The target was a tetratricopeptide SHNi-TPR domain-containing protein from Pseudoalteromonas.

Target sequence: MALIEQPESSIDTPLEYALAPWQYAIKTGNHAFQHGQFDSARDKYQSALNLAGHLLERFVKSEASDEQLTAIEHCCPALVVAAHNLADCFLALSKPERACQQLIEVHTAILHLVENASIEIVEIACHHLHKTRQELINFASCHPHLPELIEQVNMAMEGGFNRPHIVH

Starting binder: MSDEELLEELEERLAELEAEAEDDDDDDDDDAEHRRIQREALEGMRERIEEGDELAREIVEDVLTSGRPKEEVNALLAALLNFLPRAA

Predicted structure:
Amino acid sequence: MALIEQPESSIDTPLEYALAPWQYAIKTGNHAFQHGQFDSARDKYQSALNLAGHLLERFVKSEASDEQLTAIEHCCPALVVAAHNLADCFLALSKPERACQQLIEVHTAILHLVENASIEIVEIACHHLHKTRQELINFASCHPHLPELIEQVNMAMEGGFNRPHIVH
Amino acid sequence: MSDEELLEELEERLAELEAEAEDDDDDDDDDAEHRRIQREALEGMRERIEEGDELAREIVEDVLTSGRPKEEVNALLAALLNFLPRAA
């Protein structure tokens, strides 16, 4: 539905260079999307998603440092942008089940950080929850004829507020 | 993997990147820049391992043995090289 071109926000020079492969994938994916080449755009956005996801996972597991926090501060939005662009590709390919899966997965990933990471990482991740929740709401609003997917969306938006463990 | 095995794998991938550059279409400067970044990442990691940087060695081994596609490996090494500290 929406054509998304994500302008880069301000990034430190070393980190800007480190995310250049991500920027390349997004830029080439956007070009393909704008020209109706949705299979090509999908492949480019998938590459961007895989890169951002791996970097985020690695830095979340690393020792606490200012470098860790800076990397996470940029990887979180990179993950969200790539996932949302990939979902748009799946919608253009008439695959709403795959689009829904991507939206749920990125929301769940961000929510997991909010629930399980250090307070500094939580502060970073919280800035992105609004975007991931809103995209899930938009998906449900646009697909009232797909009740099984809407149910999955609703469960994903509520699952992150569960209390830790109930039974011993 | 030994340091020698890791360096050999990096050299093999550098050779593959050079061969892939010969398959260029008439694409723009973005594609050339992308390949340059990948090449510099592999070269940089090779230099770090040759200098005895144990963190770089661990990262390269983890990424090379991860089973990820070649392009993803190169992109990860490029990103991670820029986050490697020069340890005191």

Every structure and binding outcome here is a prediction from a modelled interface, not a measurement.

## Design 1: E72Q

E72, on binder helix 4, only grazed the target's N50. With E72Q, predicted binding got worse than for the starting binder, our initial reference. The model could no longer place the binder reliably. The lost negative charge may have mattered, but so faint a contact did not explain the result.

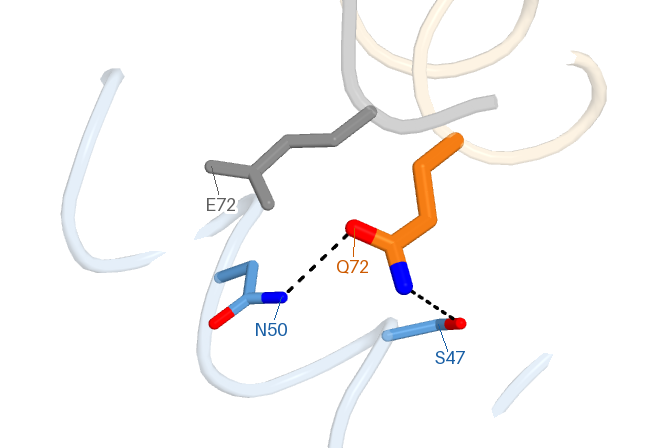
E72Q beside target S47 and N50, with the old side chain gray, the new one orange and target residues blue. In every panel, a dashed line is a polar contact in that particular model; the text goes by what most predictions agree on, which may be fewer bonds.

## Design 2: A78G

A78, also on helix 4, lightly brushed target P21. Introducing A78G left predicted binding essentially unchanged, and the reference stayed. Glycine made no lasting contact, while binder N82 picked up target P14. The alanine methyl apparently contributed little.

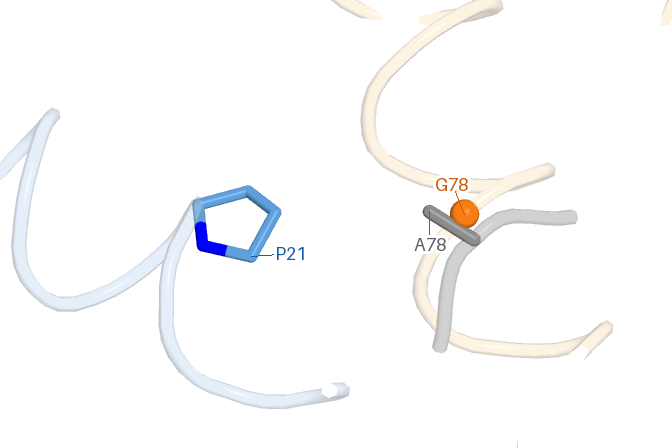
A78G near target P21.

## Design 3: F83N

F83 on helix 4 sat against target L15, A18, F59 and A71. According to the model, F83N likely diminished binding. No dependable pose emerged, probably because a small polar amide could not replace an aromatic ring in this hydrophobic pocket.

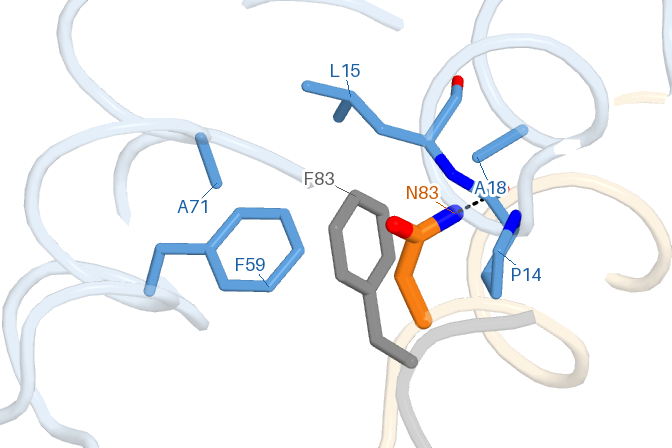
F83N among target P14, L15, A18, F59 and A71.

## Design 4: D62R

D62 on binder helix 3 lay just within reach of target R58. The model said D62R weakened the interface. It left the binder's placement uncertain, and I suspect repulsion, since a positive charge had replaced a negative one beside an arginine.

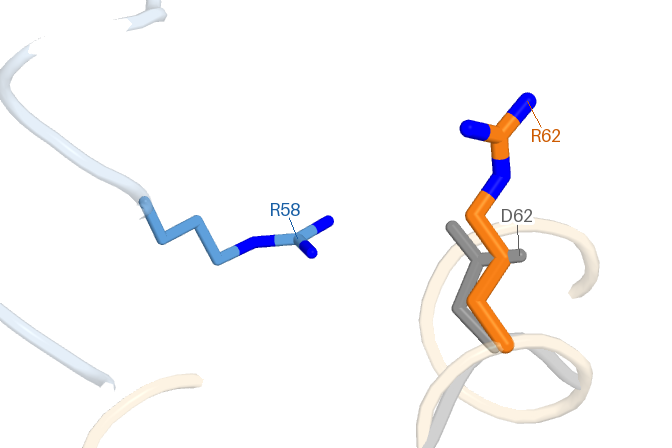
D62R near target R58, with the variant laid onto the earlier design's pose.

## Design 5: H34Y

H34 on binder helix 2 rested against target P21 and Y24. H34Y came out as probably looser than the reference. The complex could not be modelled with confidence; the longer tyrosine may have been too large for the space.

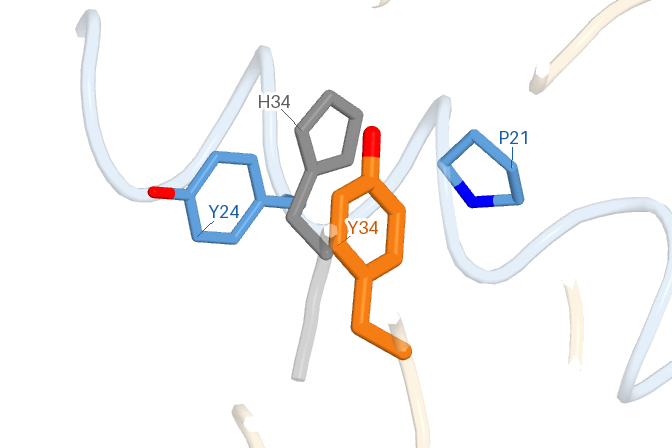
H34Y beside target P21 and Y24.

## Design 6: A79Y

A79 on helix 4 put its methyl against target L55. When it came to A79Y, computed binding got worse. The model found no convincing arrangement of the two chains, plausibly because a bulky ring here held the helix off the target.

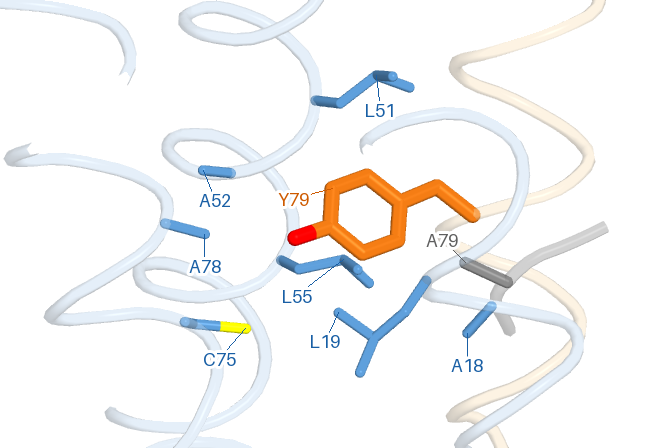
A79Y among target A18, L19, L51, A52, L55, C75 and A78.

## Design 7: E40I

E40 on helix 2 hydrogen-bonded to target Y17. Putting E40I into the reference left expected binding about the same, and it was not kept. Isoleucine made no consistent contact, and binder I37 and N82 also came away from Y17. That all three contacts could go suggested that Y17 was not an important anchor.

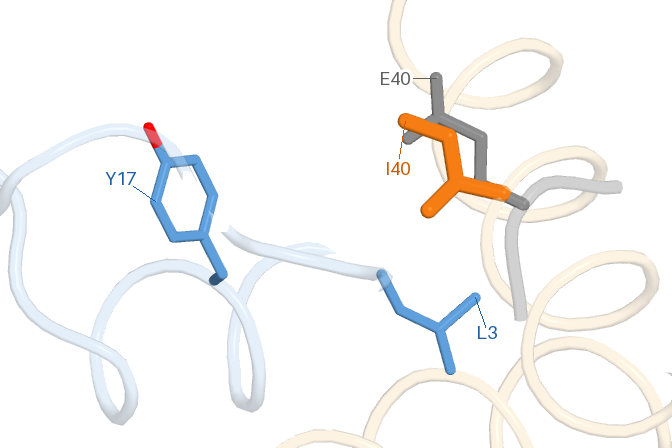
E40I near target L3 and Y17.

## Design 8: L80Y

L80 on helix 4 lay against target L55, R58 and F59. By the model's account, L80Y likely enhanced binding by a large margin, and this design became the reference.

Tyrosine kept all three neighbours and also reached target H54, both touching it and hydrogen-bonding to it. Elsewhere, binder P85 met target E67, while binder I59 left target R58. The site seemed to suit a ring that could cover the hydrophobic surface and present a hydroxyl at its polar edge.

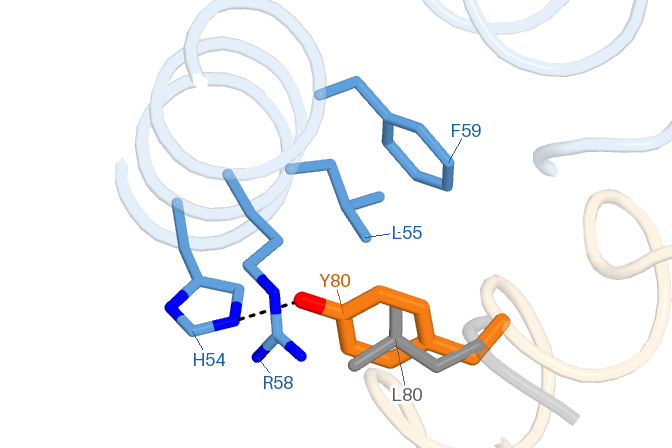
L80Y against target H54, L55, R58 and F59.

## Design 9: L76N

L76, one turn before Y80, nestled among target L51, H54 and L55. The model had L76N weakening the interface severely relative to the L80Y reference. Asparagine held on to L51 alone. Its shorter, polar side chain presumably left the hydrophobic patch poorly covered.

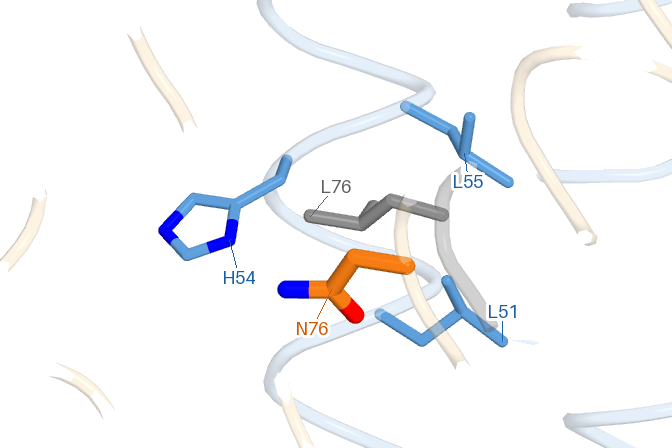
L76N beside target L51, H54 and L55.

## Design 10: L76T

L76T replaced the same leucine, with its contacts to target L51, H54 and L55. It was flagged as probably far looser than the reference. Threonine only skimmed those residues, and binder Y80 lost both its hydrogen bond and its packing with H54. Leucine's reach may therefore have helped to seat the neighbouring tyrosine too.

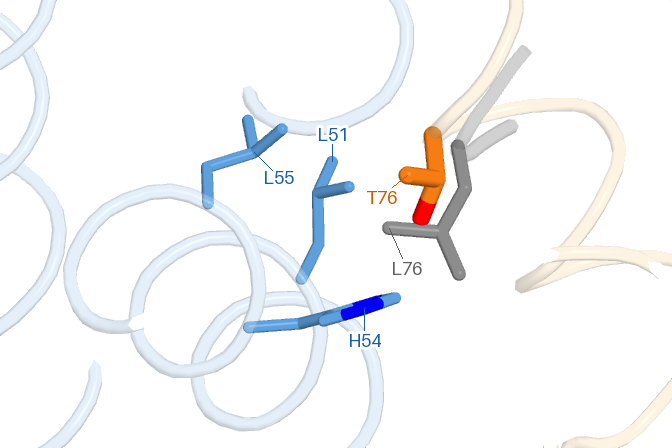
L76T beside target L51, H54 and L55.

## Design 11: H34I

In the current reference, binder H34 leaned on target Y24. With H34I, predicted binding stayed where it was, so histidine was retained. Isoleucine touched both Y24 and target A20, and binder D30 gained contact with Y24. A compact hydrophobic side chain could apparently stand in for the imidazole, though the added contacts brought no clear benefit.

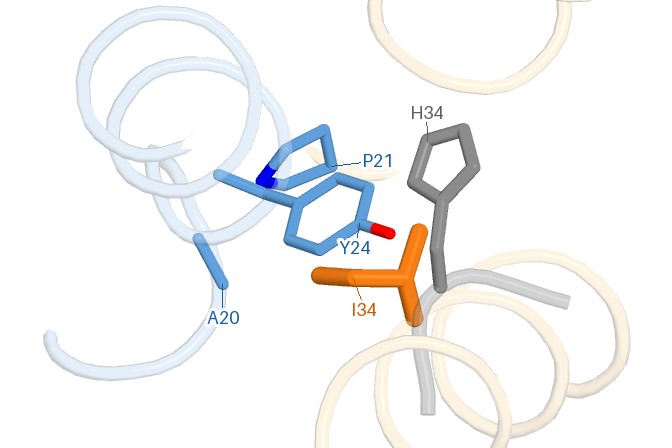
H34I near target A20, P21 and Y24.

## Design 12: L76Q

L76Q put glutamine in place of the leucine facing target L51, H54 and L55. Once it was introduced, modelled binding was greatly weakened. No trustworthy pose remained. Glutamine had the length that asparagine and threonine lacked, so the site probably needed leucine's nonpolar character as well as its reach.

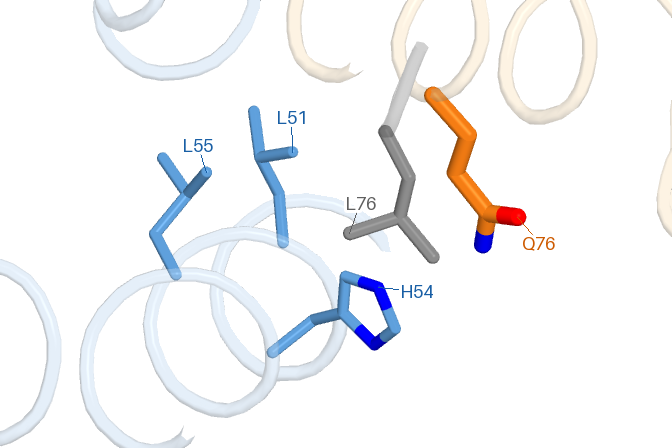
L76Q beside target L51, H54 and L55.

## Design 13: R36P

R36 on helix 2 had no persistent contact with the target. From what the model said, R36P likely diminished binding a great deal. The binder's position became uncertain, which no lost contact could explain. Proline lacks a backbone NH and may have disrupted the helix that presented D30, D31 and H34.

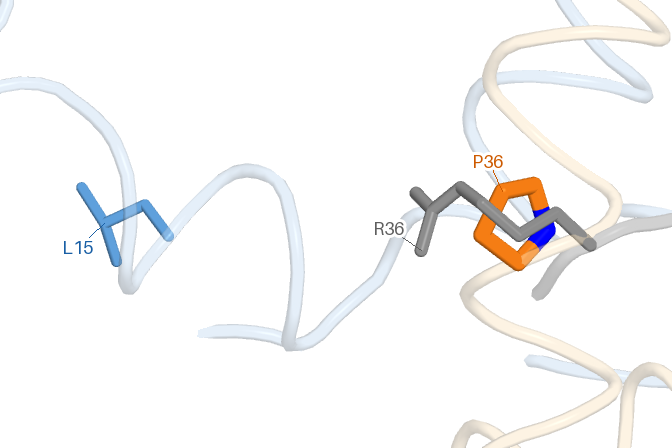
R36P, shown with target L15.

## Design 14: D30K

D30 on helix 2 lay against target K27 and formed a salt bridge with it. The model said D30K weakened the interface drastically. The bridge was gone, and the new lysine merely brushed target Y24. Reversing the charge had likely turned an attraction into a repulsion.

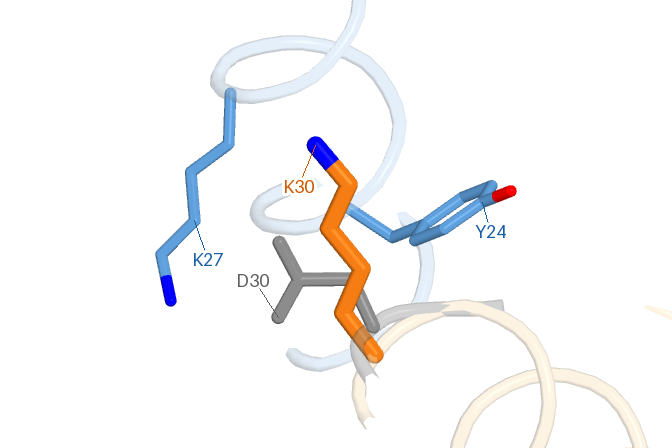
D30K near target Y24 and K27.

## Design 15: H34N

H34N swapped the histidine lying against target Y24 for asparagine. This design was rated as probably much looser than the reference. Asparagine still touched Y24, so the contacts alone did not account for the drop. Taken with tyrosine and isoleucine, it suggested a need for moderate bulk and some ring or hydrocarbon surface.

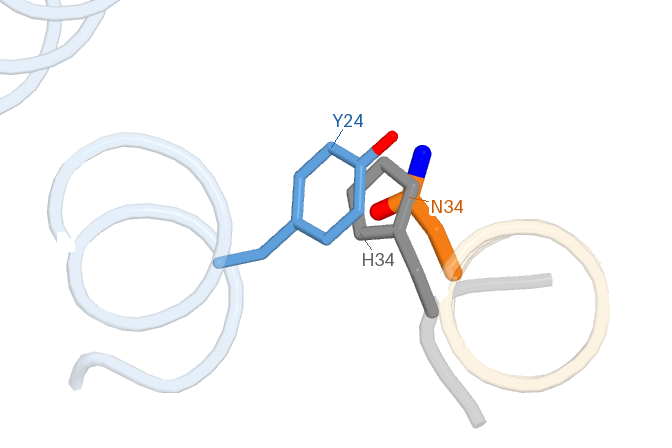
H34N beside target Y24.

## Design 16: A79S

A79S added a hydroxyl to the alanine that faced target L55. Here predicted binding got better, and the L80Y/A79S design became the reference.

Serine kept the L55 contact and hydrogen-bonded to the backbone of target A18, although binder R68 lost its hydrogen bond to target H54. Unlike tyrosine, serine was presumably small enough to fit this close approach while supplying a polar partner for the backbone.

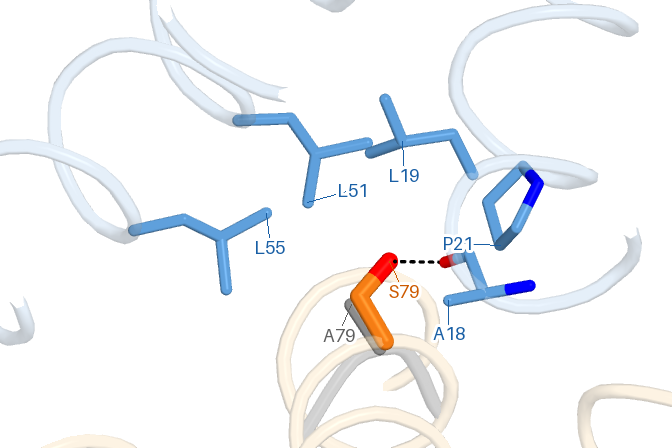
A79S among target A18, L19, P21, L51 and L55.

## Design 17: N82H

N82 on helix 4 touched target A18. Adding N82H to the reference left computed binding essentially unchanged, and it was not carried forward. Histidine contacted both A18 and target Y17, and binder R68 regained its hydrogen bond to H54. As with E40I, contact with Y17 seemed to count for little.

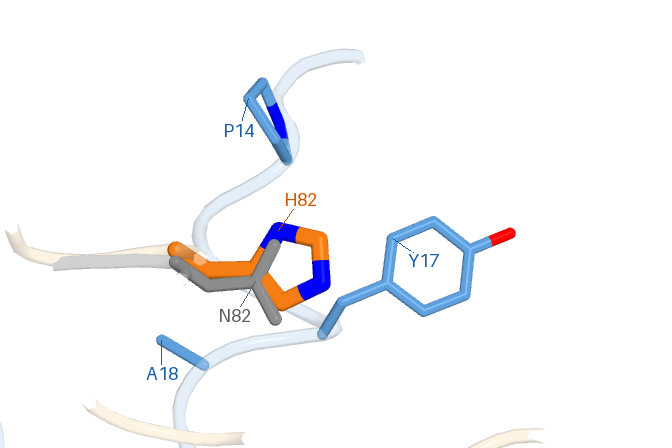
N82H near target P14, Y17 and A18.

## Design 18: L84N

L84, in the binder loop after helix 4, rested on target F59. The model indicated that L84N likely diminished binding sharply. Asparagine hardly reached F59, and binder P85 lost target E67. Binder D31, H34 and R68 gained interactions with target Y24, P21 and H54 respectively, but these did not compensate. Leucine had probably held the binder's tail against the aromatic ring.

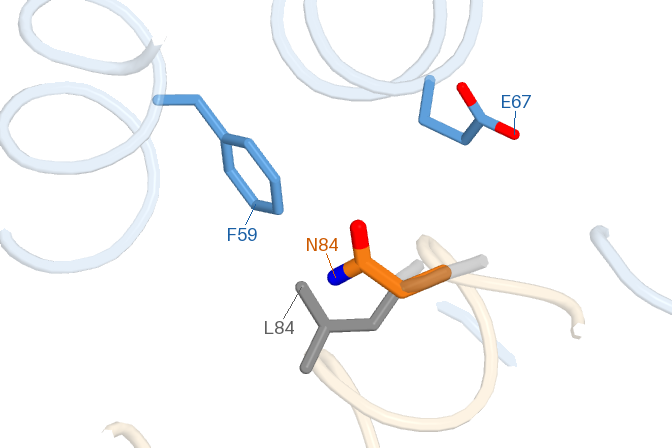
L84N near target F59 and E67.

## What the target wants

The best design was L80Y/A79S, with a confidently modelled interface and far better predicted binding than the start.

Final binder: MSDEELLEELEERLAELEAEAEDDDDDDDDDAEHRRIQREALEGMRERIEEGDELAREIVEDVLTSGRPKEEVNALLASYLNFLPRAA

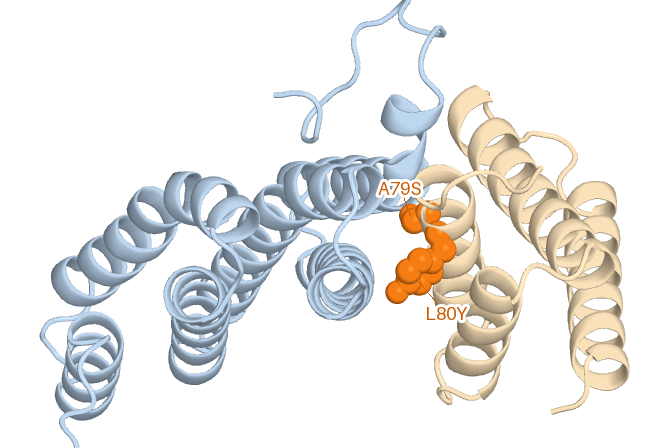
The whole final complex, with the target pale blue, the binder pale orange and the mutated side chains at 79 and 80 as orange spheres.

The predictions favored a hydrophobic core built on binder helix 4 and the following loop: leucine at 76 against target L51, H54 and L55, phenylalanine at 83 in the pocket around target L15, A18, F59 and A71, and leucine at 84 on target F59. Within that core they favored hydroxyls with a partner in reach: a large tyrosine at 80 for target H54, and a small serine at 79 for the backbone of target A18.

Around the core, they favored acidic binder residues facing basic ones on the target. In the final model, D30 paired with target K27, and E58 and D62 with target R58. Glutamate was preferred to glutamine at 72, for unclear reasons, and position 34 did best with histidine or isoleucine against target Y24. Positions 40, 78 and 82 tolerated the mutations tried, without gain.

The predictions argued against polar replacements at 76, 83 and 84, a bulky ring at 79, tyrosine or asparagine at 34, positive charge at 30 or 62, and proline within helix 2.